User: The target is a bacterial ferritin-like domain-containing protein.

Target sequence: MELETLRDLYIHELKDLLSAENQLIKALPKMRKAAKNRQLANAFNQHHKQTKQQAKRLEQILKRNDASTRAPKCEGMEGLIAEGDKMSKEDAQDDVRDAGLIASAQRVEHYEIAGYGCARTYAQLLGDKQGARTLDMTLREEAATDK

Starting minibinder sequence: SEEEEKESELLLAIYQSLLLRLISKSDLSPKEKGAAYFQLAAFSIAMFKGDTKGALEELKTLREMFRNHFDHKDNEAILEIIEAAIEVAEKMNS

Predicted structure:
């Protein structure tokens, strides 16, 4: 597939983000189960709910743009999730493992903030105002979680 | 002009997308990739807030990371893209 237009870039980025969100949806319950601190487990549970909504938003944007929701695997997120999975299985003290899970989640959030930033810019320049507002919502959610 | 600012924003988004792809496929360690993603996220937040001076500073920090701490063959291509993004961001702030 050729990336010849700004629209092609937009669709490609949306698909990459959708793949990332779907991978994270599967990973977050495992991270929640591995977390020992109750507040951390609750944060993973809340993030899981947000991620499901974020994936749905991406599917809606793709459908409105007459594009498939089938996406190639996002290799960046795959790598981040693999590192988080290794951390969740570490034979370590609970507080050490929890700290590792937090670091992994932060790297995931930073990756997503950067990706959503790109998609938002493309949506604005293409005149997809509804898409841009939807992506703004997700970007604000990711930035707030990173705190 | 407004047309020049829109073009600059597009170029920065393209460069950020390229950087994400190159960094994710690089042989950088997970910790090094995480640090790079942090700087790109900070850049995105600055741009989202309209803080083009802050965005430029985040790019300069990313450049120093690749010049001084990430000594790898893939750094040359990544640094070229960072330099291009800095040039665009500098024009936005001039």
């Amino acid at each position: 597939m050729e990336l010849e237009t700004l629209r092609d870039l937009y669709i490609h980025e949306l698909k990459d983000l959708l793949s990332a969100e779907n991978q994270l949806i599967k990973a977050l319950p495992k991270m929640r189960k591995a977390a020992k601190n109750r507040q951390l487990a609750n944060a993973f549970n809340q993030h899981h709910k947000q991620t499901k909504q974020q994936a749905k938003r991406l599917e809606q944007i793709l459908k409105r743009n007459d594009a498939s929701t089938r996406a190639p695997k996002c290799e960046g997120m795959e790598g981040l999730i693999a590192e988080g999975d290794k951390m969740s299985k570490e034979d370590a003290q609970d507080d050490v493992r929890d700290a590792g899970l937090i670091a992994s989640a932060q790297r995931v959030e930073h990756y997503e903030i950067a990706g959503y930033g790109c998609a938002r810019t493309y949506a604005q320049l293409l005149g997809d105002k509804q898409g841009a507002r939807t992506l703004d919502m997700t970007l604000r959610e990711e930035a707030a979680t990173d705190k | 002009s407004e047309e020049e600012e829109k073009e600059s924003e597009l170029l920065l988004a393209i460069y950020q997308s390229l950087l994400l792809r190159l960094i994710s496929k690089s042989d950088l360690s997970p910790k090094e990739k995480g640090a790079a993603y942090f700087q790109l996220a900070a850049f995105s937040i600055a741009m989202f807030k309209g803080d083009t001076k802050g965005a430029l500073e985040e790019l300069k920090t990313l450049r120093e990371m690749f010049r001084n701490h990430f000594d790898h063959k893939d750094n040359e291509a990544i640094l070229e893209i960072i330099e291009a993004a800095i040039e665009v961001a500098e024009k936005m702030n001039s």

All binding outcomes here are computed from predicted structures, and neither outcomes nor structures are measured.

Is the binder edit Y37F beneficial, detrimental or neutral?

Reply: Detrimental, by prediction. Tyr37, on the binder's second helix, rests against target Leu80 and Tyr111. Phenylalanine keeps both neighbours and adds target His110, while binder Lys25 gains a salt bridge to target Glu75. The missing hydroxyl may matter, but these contacts don't explain the decline. The starting design remains the template, the best design so far.

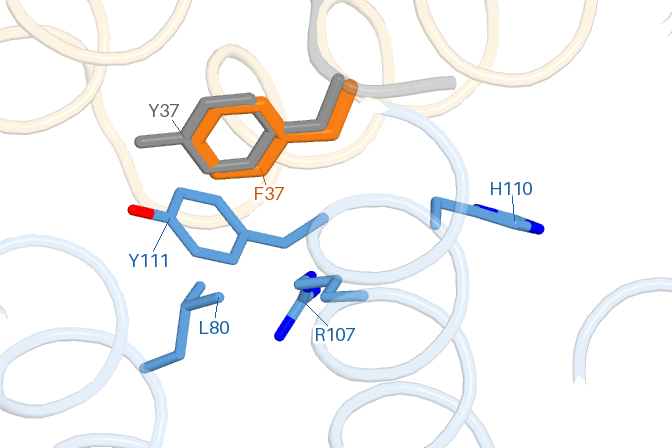
Y37F beside target Leu80, Arg107, His110 and Tyr111, with the old side chain gray, the new one orange and target residues blue. Throughout, dashed lines are the polar contacts of just the one model drawn; the text goes by what most predictions agree on, which may be fewer bonds.

User: How does L10F/Y37L affect the thermodynamic favourability of binding?

Reply: It is predicted to go down sharply. In the template, Leu10 on the first helix sits against target Leu6, Tyr122 and Leu125. The variant enlarges that side chain and removes the ring of binder Tyr37, and it cannot be placed reliably on the target. Either edit could contribute, and neither is kept.

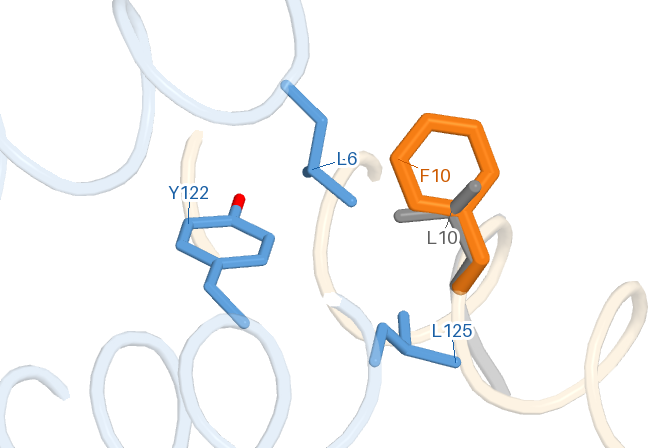
L10F with target Leu6, Tyr122 and Leu125.

User: True or false: I14F would boost the binder's affinity.

Reply: False; predicted affinity stays about level. Ile14, on the binder's first helix, leans on target Leu9. Phenylalanine only grazes target Leu9 and Tyr122, while binder Ser17 gains a hydrogen bond to target Glu13. Looser packing and the new bond may offset each other. The template keeps Ile14.

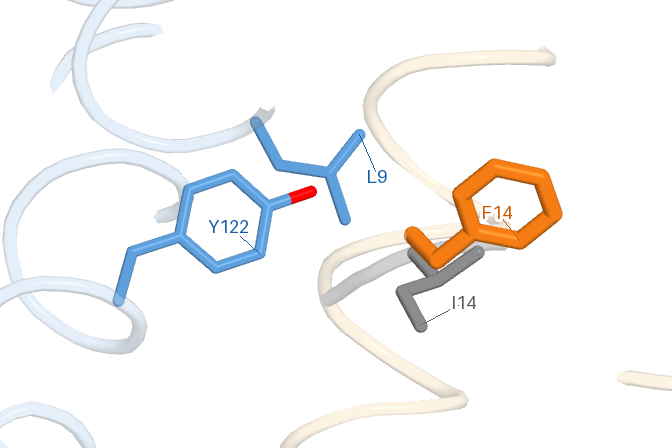
I14F with target Leu9 and Tyr122.

User: Would L10I/Y37W hurt how this binder sticks to the target?

Reply: Yes, it's predicted to hurt badly. No dependable bound arrangement emerges, so there are no new contacts to compare. Isoleucine branches closer to the backbone than leucine, and tryptophan is bulkier than tyrosine, which suggests that hydrophobicity alone is not enough at one or both positions. The template is unchanged.

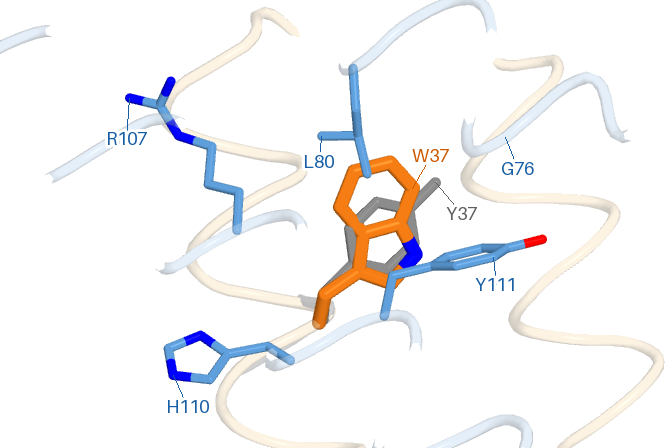
Y37W with target Gly76, Leu80, Arg107, His110 and Tyr111.

User: Is binding gained or reduced with L10F alone?

Reply: Reduced, in the prediction. The ring still meets target Leu6 and Leu125 but loses leucine's contact with target Tyr122. Binder Ile14 also comes away from target Leu9, although binder Arg21 gains a hydrogen bond to target His12. Leucine's shape seems to fit this hydrophobic patch better, and it stays.

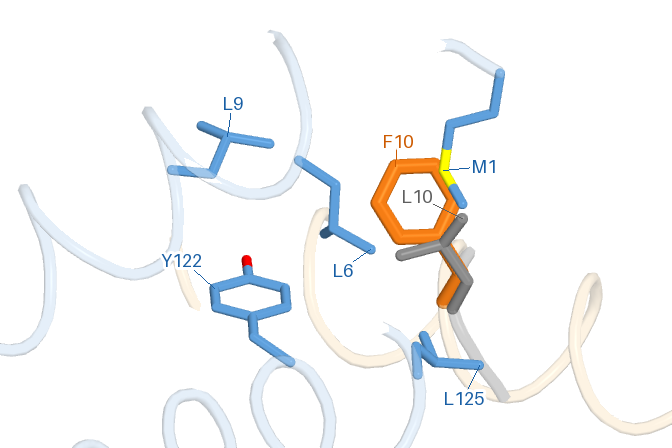
L10F with target Met1, Leu6, Leu9, Tyr122 and Leu125.

User: Choose one label for P30Q: beneficial, detrimental or neutral.

Reply: Neutral, as modelled. Pro30, on the binder's second helix, touches target Glu83. The longer, polar glutamine reaches target Gly79 as well, but the extra reach brings no clear benefit, and the variant is set aside.

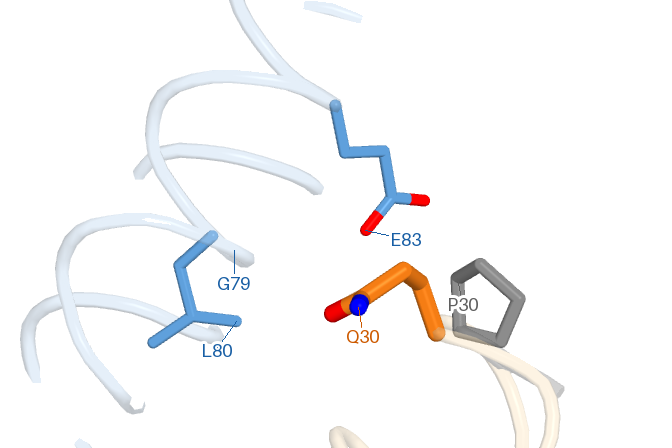
P30Q with target Gly79, Leu80 and Glu83.

User: What does S44T do to the favourability of binding?

Reply: It is predicted to go up. On the binder's second helix, both serine and threonine lie against target Ile113. Threonine keeps a hydroxyl and adds a methyl group, which plausibly suits that nonpolar neighbour. Binder Ser17 also gains a hydrogen bond to target Tyr122. This variant becomes the template.

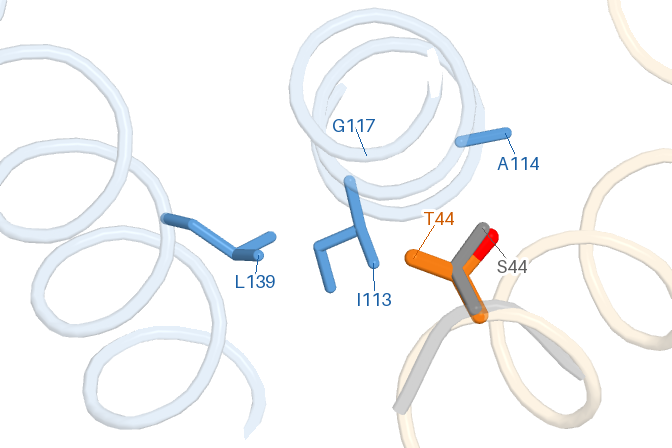
S44T with target Ile113, Ala114, Gly117 and Leu139.

User: True or false: Q16V/P30Q/F38E/F48R would raise affinity.

Reply: True, predicted affinity goes up. Phe48, on the binder's second helix, lies across target Arg120, Asp136, Leu139 and Arg140. Arginine occupies the same largely charged patch and forms a salt bridge with Asp136, though it also brings positive charge near those target arginines.

On the first helix, binder Val16 keeps glutamine's contact with target Cys118 but gives up target Ala114. Binder Gln30 adds target Gly79, and binder Glu38 meets target His110 as phenylalanine does. Elsewhere, binder Thr44 reaches target Leu139, and binder Ser17 loses its bond to target Tyr122. The salt bridge is a plausible contributor, but no edit can be credited alone. All four enter the template.

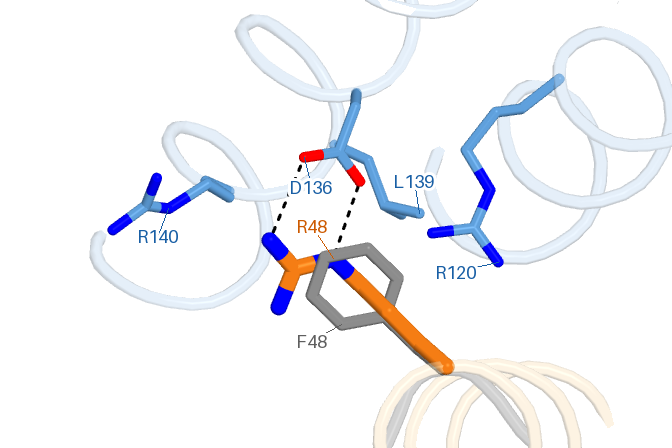
F48R with target Arg120, Asp136, Leu139 and Arg140.

User: Would Q30L/A41T/T44V/R48Q hurt the binder's hold?

Reply: Yes, it's predicted to hurt severely, leaving no trustworthy placement on the target. All four edits lie on the second helix. Glutamine cannot replace the salt bridge from binder Arg48 to target Asp136, and threonine may crowd the spot where binder Ala41 meets target His110 and Ile113. Binder positions 30 and 44 also lose polar groups. These effects can't be separated, and the template stands.

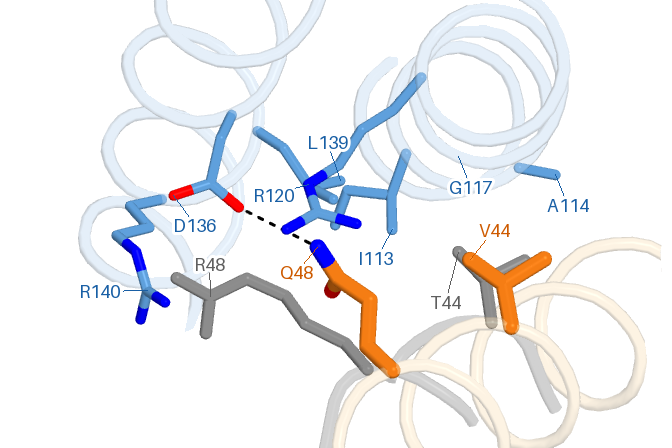
R48Q and T44V with target Ile113, Ala114, Arg120, Asp136, Leu139 and Arg140.

User: Is binding gained or reduced with L18Q/R21K?

Reply: Gained, according to the prediction. Both edits are on the first helix. Neither leucine nor glutamine at binder position 18 touches the target consistently, and binder Lys21 hydrogen-bonds to target His12 just as arginine does. The contacts leave the improvement unexplained. Both edits are carried forward.

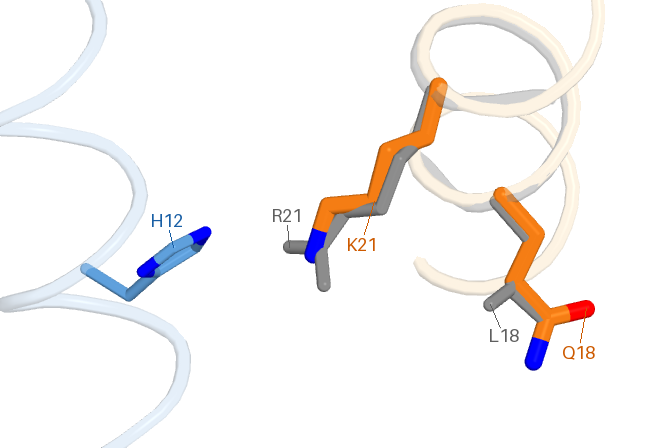
R21K and L18Q with target His12.

User: Which label fits A13K/R48A: beneficial, detrimental or neutral?

Reply: Strongly detrimental, by prediction. Ala13, on the binder's first helix, nestles against target Thr121 and Tyr122, with a backbone hydrogen bond to the latter. Lysine keeps that bond, touches target Cys118, and hydrogen-bonds to target Thr121 and the backbone of target Gly117. However, it no longer packs against Tyr122, and its charge sits near target Arg120.

Meanwhile, binder Ala48 loses arginine's salt bridge and packing, and binder Thr44 leaves target Leu139. The new hydrogen bonds apparently cannot make up for the losses and possible repulsion. Neither edit is kept.

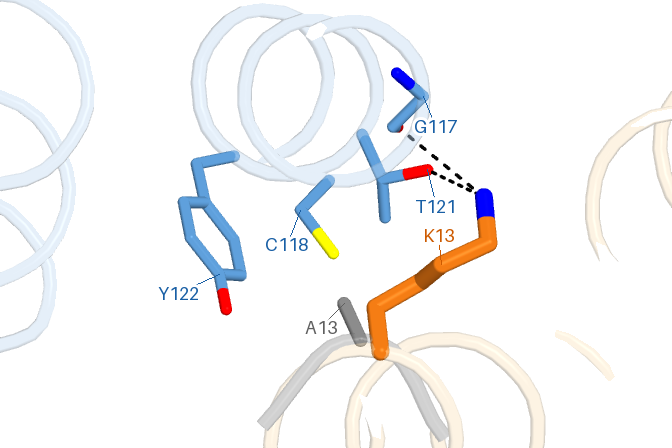
A13K with target Gly117, Cys118, Thr121 and Tyr122.

User: How is the favourability of binding affected by K49E?

Reply: It is essentially unaffected in the prediction. Binder position 49 follows Arg48 on the second helix, but neither lysine nor glutamate there makes a lasting target contact, which probably explains why reversing the charge is tolerated. The template keeps Lys49.

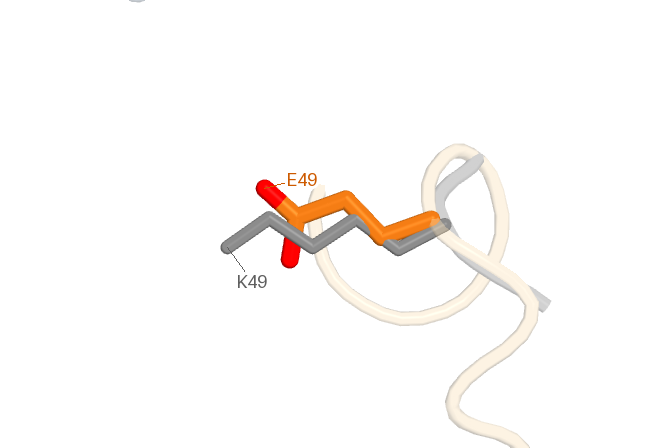
K49E, with no target residue near enough to be drawn.

User: True or false: L10N/K21G would boost affinity.

Reply: False; predicted affinity falls steeply, and the variant has no well-defined bound position. In the template, Leu10 contacts target Tyr122 and Leu125, a patch that polar asparagine probably suits poorly. Glycine removes the side chain that bonds to target His12 and may also loosen the first helix. The blame cannot be divided, and both edits are dropped.

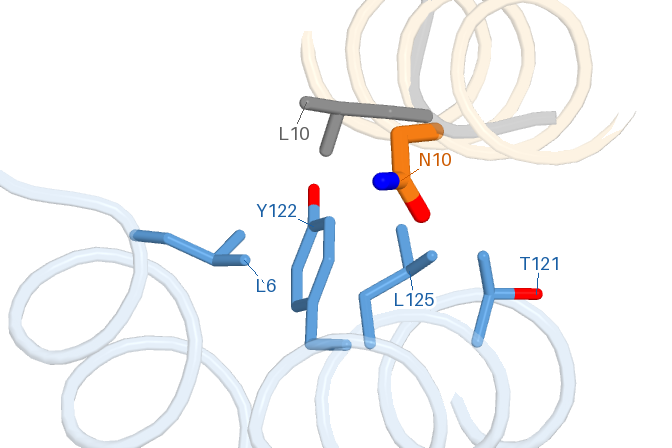
L10N, laid onto the template's pose, with target Leu6, Thr121, Tyr122 and Leu125.

User: Would E9K/L20M/E38K/L40V hurt how the binder sticks?

Reply: Yes, it's expected to hurt. On the binder's first helix, position 9 still only brushes target Thr121, and Met20 keeps leucine's contacts with target Tyr111 and Ala114. On its second, Lys38 stays against target His110. Binder Val40 meets target Ala114 more fully than leucine does, while binder Thr44 loses target Ala114 and Leu139. That lost packing or the two charge reversals may be responsible. The template is unchanged.

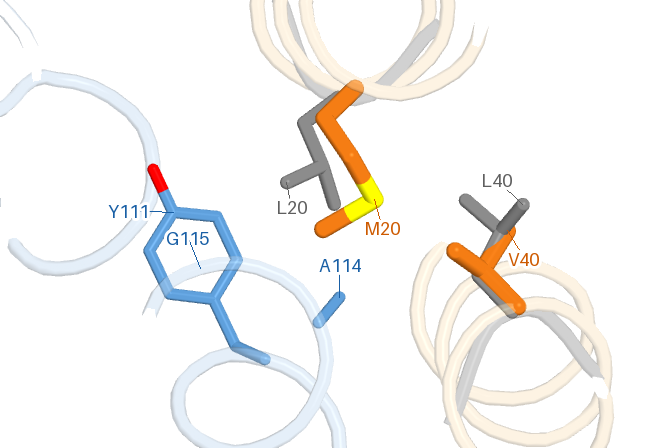
L20M and L40V with target Tyr111, Ala114 and Gly115.

User: Is binding gained or reduced with K6E/E9D/A13R/E38R?

Reply: Greatly reduced, as modelled, with no credible complex to inspect. In the template, Lys6 on the first helix lies along target Leu125, Glu9 skims target Thr121, and Glu38 meets target His110. Like lysine, arginine at binder position 13 puts a long, positive side chain where alanine fits closely. It may be too large or repelled by target Arg120, but neither replacement is tested alone. None of these edits is kept.

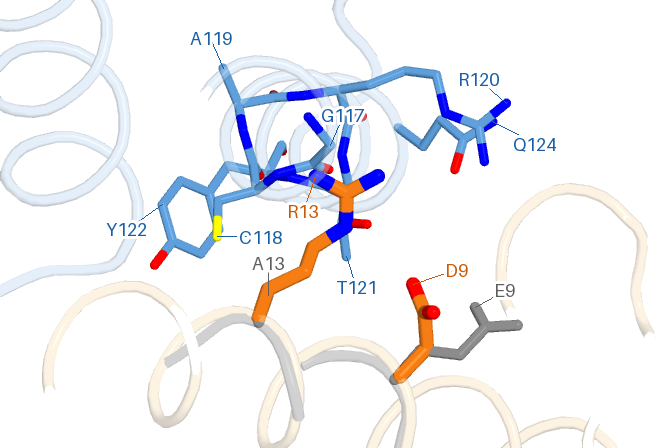
A13R and E9D, laid onto the template's pose, with target Gly117, Cys118, Arg120, Thr121, Tyr122 and Gln124.

User: Is K25I beneficial, detrimental or neutral?

Reply: Highly detrimental, by prediction. Lys25, on the binder's first helix, makes only glancing contact with target Glu75, yet with isoleucine the binder has no reliable placement. Losing a positive charge near that glutamate could matter, though so slight a contact doesn't explain so large a drop. Lys25 stays.

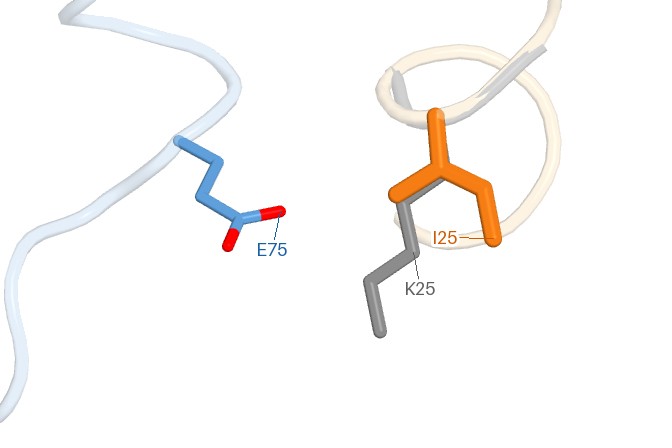
K25I, laid onto the template's pose, with target Glu75.

User: How does K25R/Y37G change the favourability of binding?

Reply: It is computed to go far down, and the bound arrangement becomes uncertain. Arginine preserves the charge at binder position 25. Glycine strips away the template's Tyr37 ring, which lies against target Leu80, His110 and Tyr111, and may weaken the second helix. That seems the likelier cause, although the edits aren't separated. The template stands.

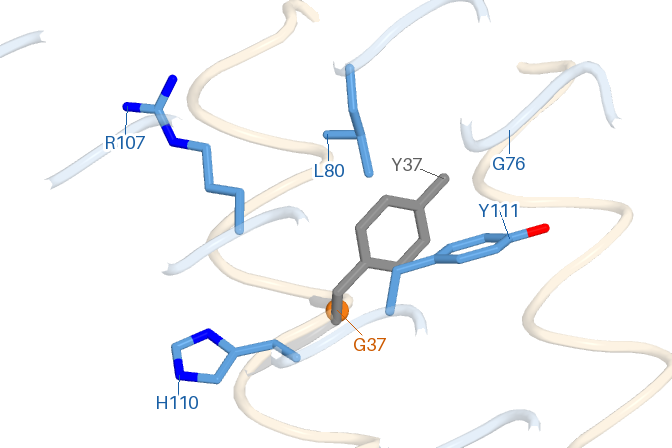
Y37G, laid onto the template's pose, with target Gly76, Leu80, Arg107, His110 and Tyr111.

User: True or false: H72T would improve affinity.

Reply: False; predicted affinity stays about level. Binder His72 sits in a loop, and neither it nor threonine engages the target steadily, so the edit probably leaves the interface alone. It is not adopted.

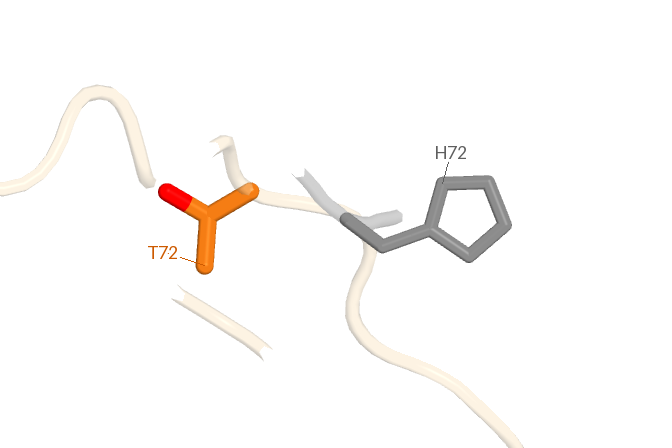
H72T, with no target residue near enough to be drawn.

User: Which design is best overall, and what does this target want from a binder?

Reply: The best carries Q16V/L18Q/R21K/P30Q/F38E/S44T/F48R. It is predicted to bind far better than the starting design, and its interface is modelled with confidence.

Final sequence: SEEEEKESELLLAIYVSQLLKLISKSDLSQKEKGAAYEQLAAFTIAMRKGDTKGALEELKTLREMFRNHFDHKDNEAILEIIEAAIEVAEKMNS

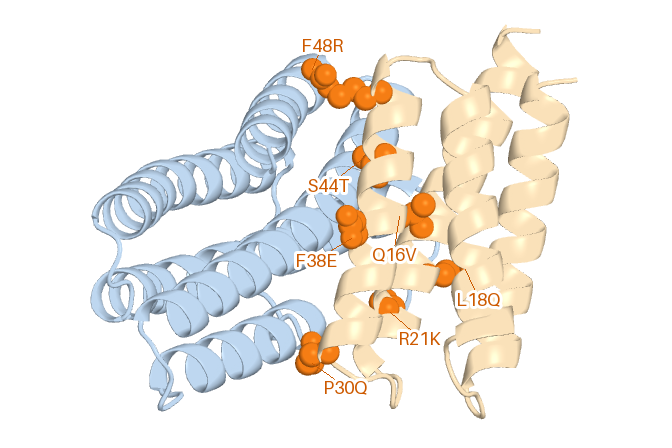
The whole final complex, with the target pale blue, the binder pale orange and the side chains that differ from the start as orange spheres.

The predictions favour two binder helices presenting a closely fitted, mostly nonpolar face, with polar contacts around it. On the first, they favour Leu10 against target Tyr122 and Leu125, and a small Ala13 against target Thr121 and Tyr122. The binder's aliphatic Ile14, Val16 and Leu20 cover target Leu9, Cys118, Tyr111 and Ala114, and its Lys21 offers a hydrogen bond to target His12. Binder Lys25 is worth keeping despite its faint contact with target Glu75.

On the second helix, they favour Tyr37 against target Leu80, His110 and Tyr111, where even phenylalanine does worse. Binder Ala41, Thr44 and Ile45 gather around target Ile113, and threonine in place of serine at position 44 is the only gain traced to a single edit. Binder Arg48 pairs with target Asp136, and both variants that remove it fare far worse, though each carries other edits.

The predictions argue against phenylalanine at binder position 10, isoleucine at 25 and replacing Tyr37. With less certainty, because those edits come in combinations, they also disfavour a polar residue at 10, long positive side chains at 13 and glycine in the contacting helices. Binder positions 14, 30, 49 and 72 tolerate the single edits tried, with little predicted change in binding.